The target was the bacterial sulfur carrier protein ThiS.

Target sequence: MLVHLNRQPVDCPTASTLQELLNSLGLSDRKGIAVARNDLVVPRPRWPQTPLQENDSITLIQATQGG

Starting antibody Fv, numbered sequentially along each chain: VH: EVQLVESGGGLVQPGGSLRLSCAASGFTFSRSYMNWVRQAPGKGLEWVGEILNYSDRYTTHYAESVKGRFTISRDDSKNSLYLQMNSLKTEDTAVYYCARLEQFTVTGGKIHNLDSPWGQGTTVTVSS VL: DIVMTQTPLSLSVTPGQPASISCKSSQSLDEGDVFKFLNWVLQKPGQSPQRLIYEASNRDSGVPDRFSGSGSGTDFTLKISRVEAEDVGVYYCMQNGVGATFGQGTKLEIK

Here is the predicted structure of the unmutated complex.
């Protein structure tokens, strides 16, 4: 399955959920980030239940200081 | 103008069925996560369930008190949300609201919290 | 399931005086240090609920600045600096990170 992470293509043949994708990328435990799928933020508790589809747009949103 | 209008409430006997509708306008309904929330007479707000959008395969989640009896559906071509209520009990007596509760979107790398519209409610009375 | 507990459940306030409502959640409502799933909702008599505060501290459009929200983690507070007659109603805290859960409500009345 092909998805786009911050507009870069990522092949994820074994991931079927957002949680599985983020686990495979080492991002599940990263602090200071939020994740959006197709321009909608997916809260961490929903990651295990969020299905991935071909060409999904995944965006990592990093907290900034002084914000 | 953002609007949500519920309809289909009424009087029904225990064990009966009723279907509620919610007509949406003034926002992008097809991308919205939609919710049903109810309020029994003299009581607080109680979440009934949600339905996600097409990208999330219209996944539904329900409060334990209604699981197996209620079904949420939507028709994006009609900007409509539905609640099918089966095996109704007297404790299901309430005003039923449709709402977009909390949803976040990303534009230009920034997170935005969407507006949270609520309908006016439709009354369901379950009584012998 | 996330439990939301409000205190007090009832307030009777003289106009012009402050009011404070506490909300405690059974789990943290912080999302990766980016935002918080905590909302405050007001239901005025005879009306539908309306959101007042989102992300713990941000006033929704049209909400007067006498309303302020604060808190993080599991402990949140809504304050009204000077209560007015139009503020009567029931205030709910709500989380919407995992389904939705409302607090029991705090009924605000004018003395």
């Amino acid at each position: 399955m092909l998805v786009h992470l911050n507009r870069q293509p990522v092949d994820c043949p074994t991931a079927s959920t957002l949680q599985e994708l983020l686990n495979s990328l080492g991002l599940s435990d990263r602090k200071g980030i939020a994740v959006a799928r197709n321009d909608l933020v997916v809260p961490r508790p929903r990651w295990p239940q969020t299905p991935l589809q071909e060409n999904d747009s995944i965006t990592l949103i990093q907290a900034t200081q002084g914000g | 103008e953002v609007q949500l209008v519920e309809s289909g409430g009424g009087l029904v006997q225990p064990g009966g069925s009723l279907r509620l509708s919610c007509a949406a306008s003034g926002f992008t309904f097809s991308r919205s996560y939609m919710n049903w929330v109810r309020q029994a007479p003299g009581k607080g707000l109680e979440w009934v369930g949600e339905i996600l959008n097409y990208s999330d395969r219209y996944t539904t989640h329900y409060a334990e008190s209604v699981k197996g009896r209620f079904t949420i559906s939507r028709d994006d071509s009609k900007n409509s949300l539905y609640l099918q209520m089966n095996s109704l009990k007297t404790e299901d007596t309430a005003v039923y609201y449709c709402a977009r509760l909390e949803q976040f979107t990303v534009t230009g790398g920034k997170i935005h919290n969407l507006d949270s519209p609520w309908g006016q409610g439709t009354t369901v009375t379950v009584s012998s | 399931d996330i439990v939301m507990t409000q205190t007090p459940l009832s307030l009777s306030v003289t106009p012009g005086q402050p009011a404070s409502i506490s909300c405690k959640s059974s789990q943290s409502l912080d999302e990766g240090d980016v935002f918080k799933f905590l909302n405050w909702v007001l239901q005025k008599p005879g009306q539908s609920p309306q959101r007042l505060i989102y992300e713990a501290s941000n006033r929704d459009s049209g909400v007067p600045d006498r309303f302020s929200g604060s808190g993080s983690g599991t402990d949140f507070t809504l304050k009204i600096s000077r209560v007015e007659a139009e503020d009567v109603g029931v205030y709910y805290c709500m989380q919407n990170g995992v389904g939705a859960t409302f607090g029991q409500g705090t009924k605000l009345e004018i003395k």

All structures and outcomes described here were predicted by computation, and none was tested in the laboratory.

## Step 1: VH S55Y

VH Ser55, in CDR-H2, hydrogen-bonded through its backbone to target Arg37. Its swap to tyrosine was computed to be strongly favorable, and the variant became the current lead. Tyr55 kept that bond, added another to target Gln53 and rested against target Asn38. Engaging more of this surface probably accounted for the gain.

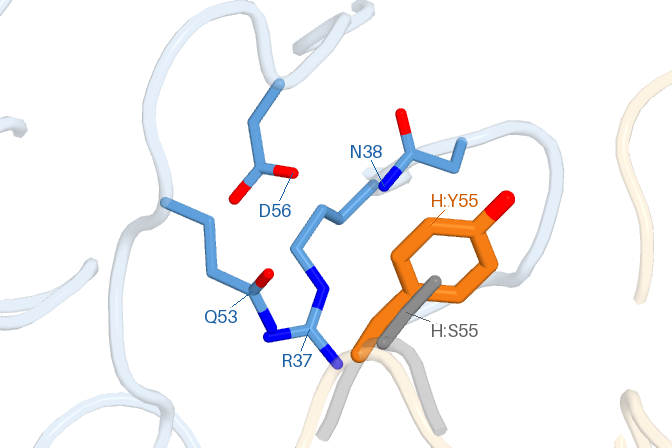
VH S55Y, with the old side chain gray, the new one orange, and target Arg37, Asn38 and Gln53 blue. The close-ups each come from a single predicted structure, whose polar contacts are dashed; the text goes by what most predictions agree on, which may be fewer bonds.

## Step 2: VH D56R with VL F35M/E55R

VH Asp56 formed a salt bridge with target Arg37, VL Phe35 lay against target Ala34 and Val41, and VL Glu55 had no stable partner. Together, the swaps were computed to be highly unfavorable. No reliable binding pose emerged. Repulsion between VH Arg56 and target Arg37 was a plausible cause, though the other swaps may have contributed.

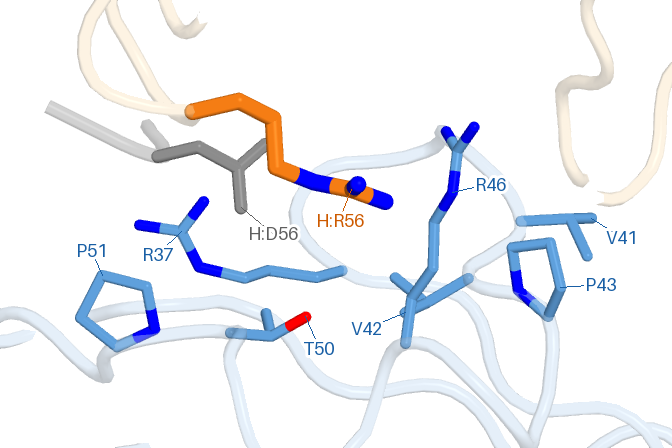
VH D56R with target Arg37, Thr50 and Pro51.

## Step 3: VH Y55A

Alanine replaced VH Tyr55, which contacted target Arg37, Asn38 and Gln53. This truncation was computed to be strongly unfavorable. Only the backbone bond to Arg37 survived, as with serine, supporting the inference that the other contacts mattered.

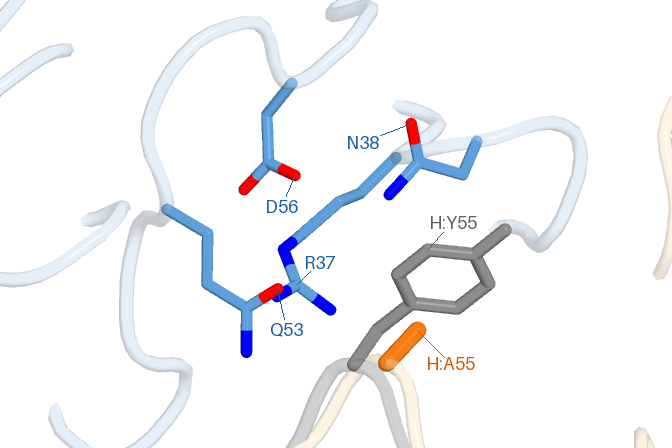
VH Y55A beside target Arg37, Asn38 and Gln53.

## Step 4: VL D33N

In CDR-L1, VL Asp33 only grazed target Lys31. The swap to asparagine was computed to be neutral and was not kept. Asn33 brushed target Lys31, Gly32 and Gln65, suggesting a peripheral position where the negative charge counted for little.

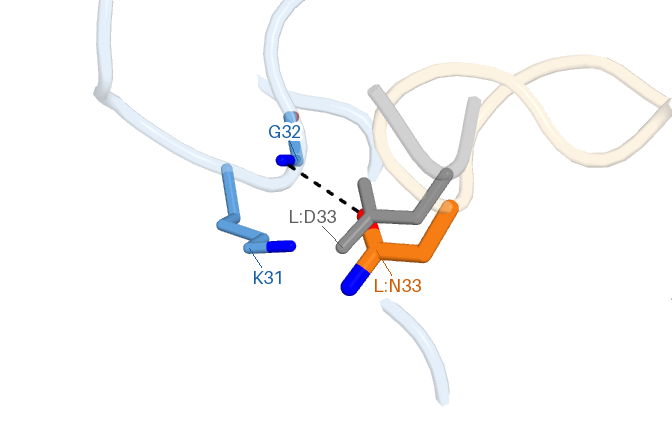
VL D33N near target Lys31 and Gly32.

## Step 5: VL F37I

The ring of VL Phe37 sat against target Pro43 and Pro45. Isoleucine made no appreciable computed difference, and the current lead stood. Ile37 had no persistent target contact, but VH Ile111 now met target Val41 and the VL Gly97 backbone bonded to target Arg46, possibly offsetting the loss.

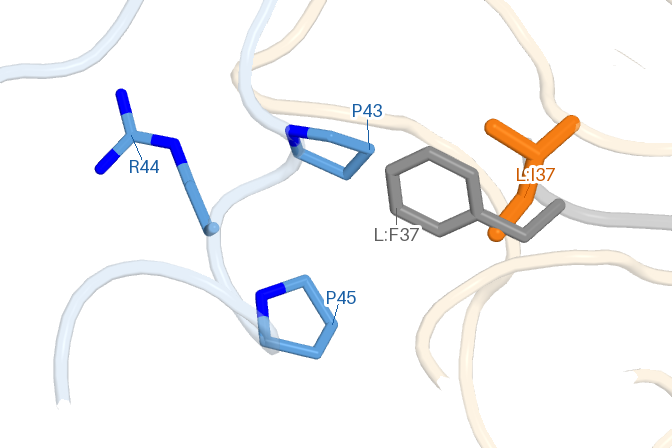
VL F37I with target Pro43, Arg44 and Pro45.

## Step 6: VH F104V with VL D33W/E55S

VH Phe104, in CDR-H3, held target Val41 through packing and a bond between backbones. VL Asp33 skimmed target Lys31, while VL Glu55 made no lasting contact. The combination was computed to be unfavorable. VH Val104 preserved both interactions, VL Ser55 stayed unengaged, and VL Trp33 leaned on target Gly32, which VL Val34 no longer did. These contacts did not single out a cause.

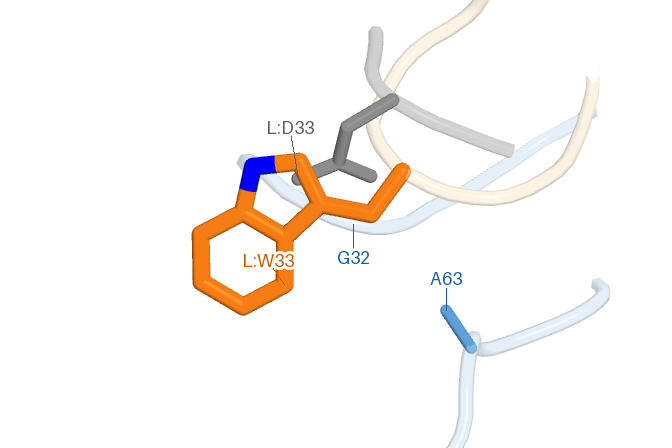
VL D33W near target Gly32 and Ala63, with the old binder superimposed on the new pose.

## Step 7: VH E50Y

VH Glu50, in CDR-H2, formed a salt bridge with target Arg46. Tyrosine in its place was computed to be very unfavorable. It hardly reached Arg46, and the backbone bond between VH Phe104 and target Val41 disappeared. Losing the charge pair and adding bulk probably disturbed the surrounding interface.

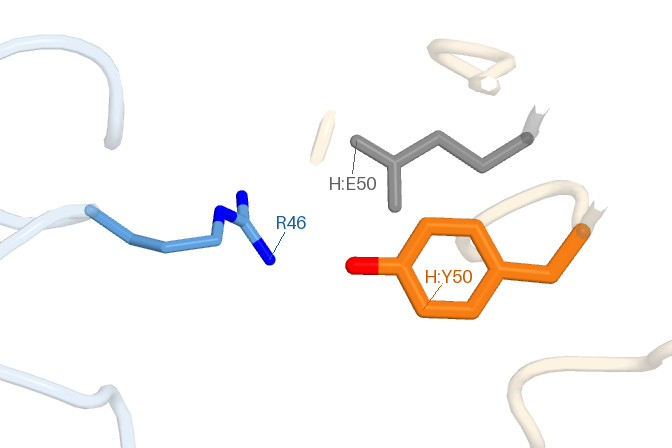
VH E50Y and target Arg46.

## Step 8: VH D56T

This step changed only VH Asp56, the salt-bridge partner of target Arg37. Threonine was computed to be strongly unfavorable. The complex could not be modelled with confidence, which suggested that removing the carboxylate was damaging even without introducing a positive charge.

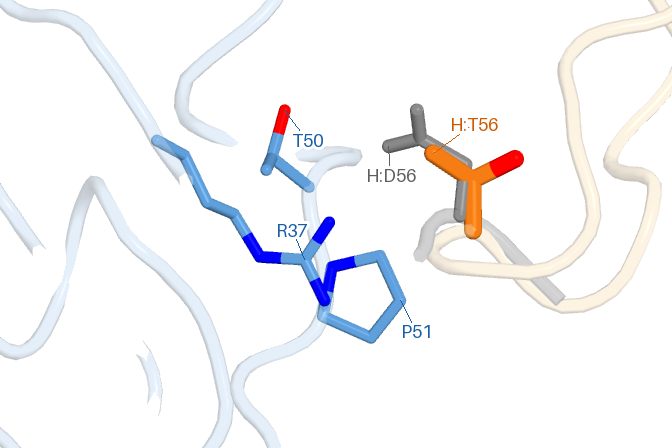
VH D56T alongside target Arg37, Thr50 and Pro51.

## Step 9: VH R57Y

VH Arg57, which rested on target Pro51, was exchanged for tyrosine. The result was computed to be unfavorable. Yet Tyr57 retained that contact, lay against target Gln53 and hydrogen-bonded to the backbone of target Leu52. The contacts therefore left the decline unexplained.

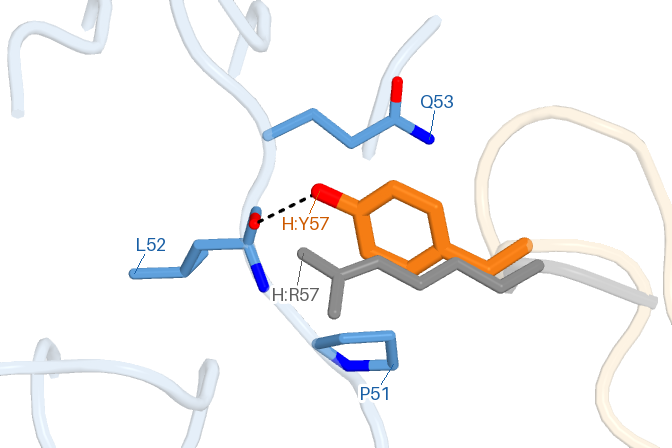
VH R57Y with target Pro51, Leu52 and Gln53.

## Step 10: VH Y55N/R57G/F104Y

Beforehand, VH Tyr55 engaged target Arg37, Asn38 and Gln53, VH Arg57 met target Pro51, and VH Phe104 held target Val41. As a set, these swaps were computed to be unfavorable. Asn55 lost the Gln53 bond and Gly57 lost steady contact, whereas Tyr104 behaved like phenylalanine. The CDR-H2 losses offered a likely explanation, although no swap was isolated.

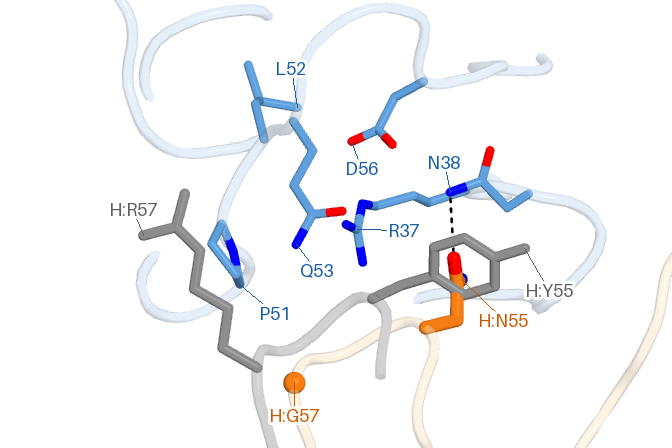
VH Y55N/R57G among target Arg37, Asn38, Pro51 and Gln53.

## Step 11: VH E50R

Arginine reversed the charge of VH Glu50, which paired with target Arg46. The reversal was computed to be severely unfavorable. No dependable pose was found, as might be expected when a salt bridge gives way to facing positive charges.

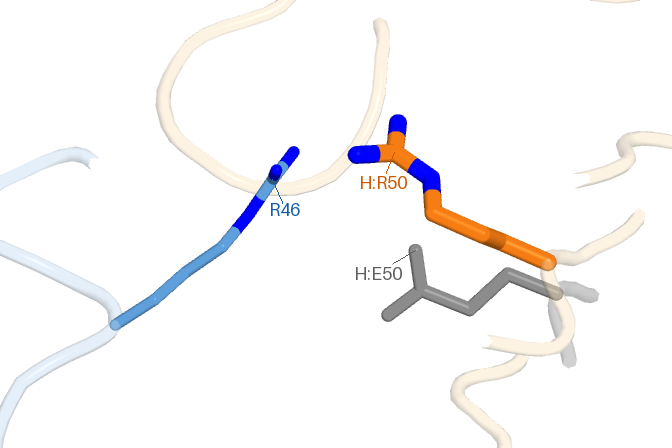
VH E50R with target Arg46.

## Step 12: VH Y55D

Aspartate replaced VH Tyr55, which lay on target Asn38 and bonded through its backbone to target Arg37 and Gln53. Computed to be favorable, this variant became the current lead. Asp55 kept both bonds, packed against Arg37 and hydrogen-bonded to Asn38. A ring was apparently unnecessary, and an acid probably suited this polar patch beside an arginine.

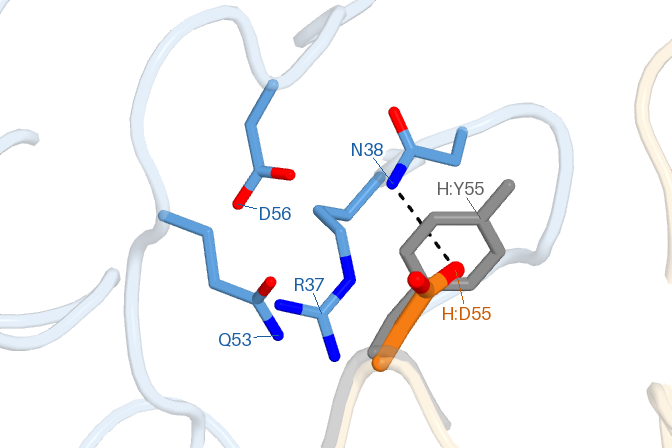
VH Y55D beside target Arg37, Asn38 and Gln53.

## Step 13: VH E50M

VH Glu50, still paired with target Arg46, became methionine, which is similar in size but uncharged. The effect was computed to be strongly unfavorable. Met50 made only glancing contact with Arg46, which paired with VH Glu102 instead. That substitute bridge seemed insufficient, pointing to a need for the acid at VH position 50 itself.

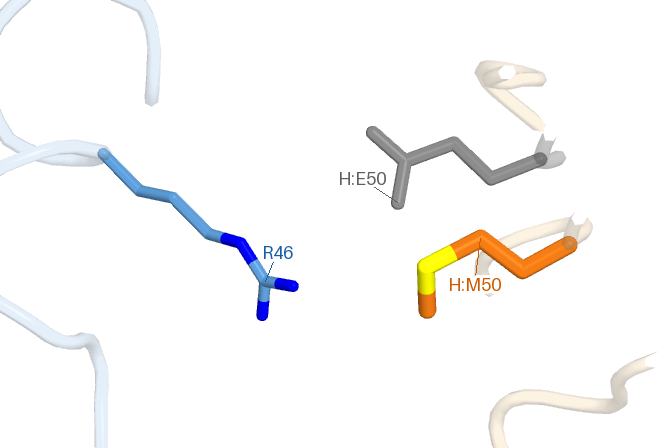
VH E50M near target Arg46.

## Step 14: VH R31M/T105L with VL N96D

VH Arg31, in CDR-H1, bonded to the backbone of target Asn38 and rested on target Leu40. VH Thr105 lightly touched target Asp39, Leu40 and Val41, and VL Asn96 had no regular partner. The swaps were computed to be about neutral and were not carried forward. VH Met31 merely grazed Leu40, VH Leu105 settled against Asp39, and VL Asp96 remained unengaged. Losses and gains may have cancelled.

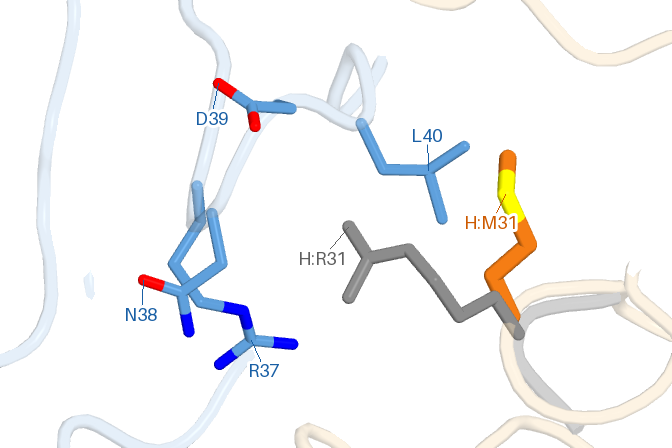
VH R31M with target Asn38, Asp39 and Leu40.

## Step 15: VH Y54K with VL E31A/F37L

In the current lead, VH Tyr54 brushed target Gln53, VL Glu31 scarcely met target Arg44, and VL Phe37 covered target Pro43 and Pro45. This combination was computed to be favorable and was adopted as the current lead. VH Lys54 and VL Ala31 remained marginal, while VL Leu37 kept both proline contacts. The contacts did not explain the gain, and no single swap could be credited.

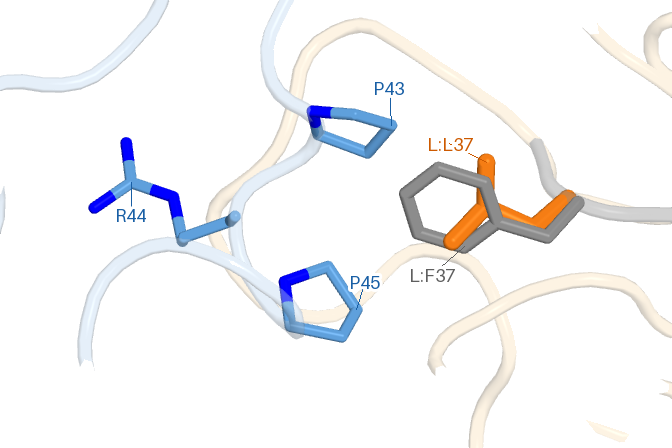
VL F37L alongside target Pro43, Arg44 and Pro45.

## Step 16: VH Y33W/D55V/F104Y

VH Tyr33 leaned on target Arg46, VH Asp55 bonded to target Arg37, Asn38 and Gln53, and VH Phe104 held target Val41. Changing them together was computed to be unfavorable. Trp33 added contact with target Pro43 and Tyr104 kept its hold, but Val55 retained only the backbone bonds. Its lost Asn38 bond, along with one between VH His61 and target Gln49, may have contributed.

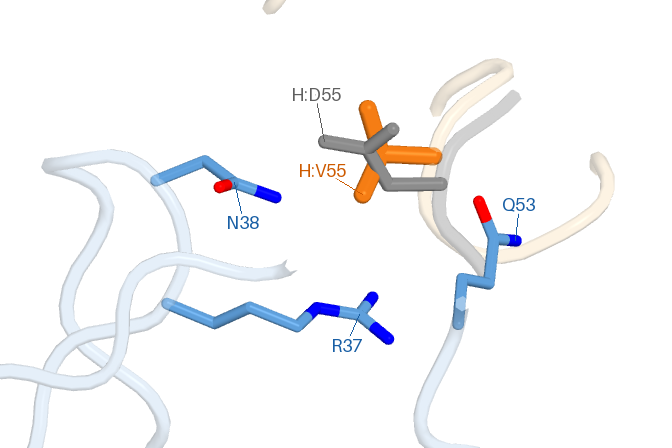
VH D55V near target Arg37, Asn38 and Gln53.

## The best design and what the predictions favored

The best design came from step 15 and carried VH Y54K/S55D and VL E31A/F37L. It was computed to be far more favorable than the start, with a confidently predicted interface.

Final sequence: VH: EVQLVESGGGLVQPGGSLRLSCAASGFTFSRSYMNWVRQAPGKGLEWVGEILNKDDRYTTHYAESVKGRFTISRDDSKNSLYLQMNSLKTEDTAVYYCARLEQFTVTGGKIHNLDSPWGQGTTVTVSS VL: DIVMTQTPLSLSVTPGQPASISCKSSQSLDAGDVFKLLNWVLQKPGQSPQRLIYEASNRDSGVPDRFSGSGSGTDFTLKISRVEAEDVGVYYCMQNGVGATFGQGTKLEIK

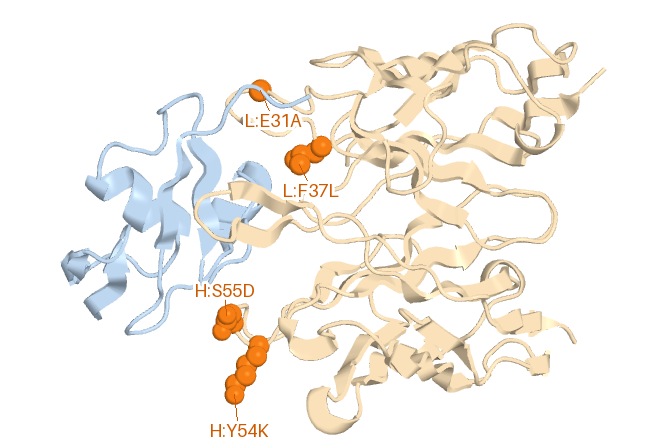
The final complex, with the target pale blue, the binder pale orange and side chains differing from the start as orange spheres.

Above all, the predictions favored acids facing the target's arginines: VH Glu50 opposite Arg46 and VH Asp56 opposite Arg37. At VH position 55 they preferred a residue engaging target Arg37, Asn38 and Gln53 together, with aspartate ahead of tyrosine. Arginine was the best residue tried at VH position 57, against target Pro51.

Hydrophobic residues completed the modelled interface. VH Phe104 and Val106 paired their backbones with target Val41 and Asp39, while VH Val106 and Ile111 and VL Val34 and Phe35 covered the target's strands, although none was varied alone. VL position 37, beside the target's prolines, accepted aromatic or aliphatic side chains.

The predictions disfavored neutralizing or reversing the charge at VH position 50 or 56, and placing alanine or serine at VH position 55. Extra contacts from larger aromatic residues did not by themselves ensure better predicted binding.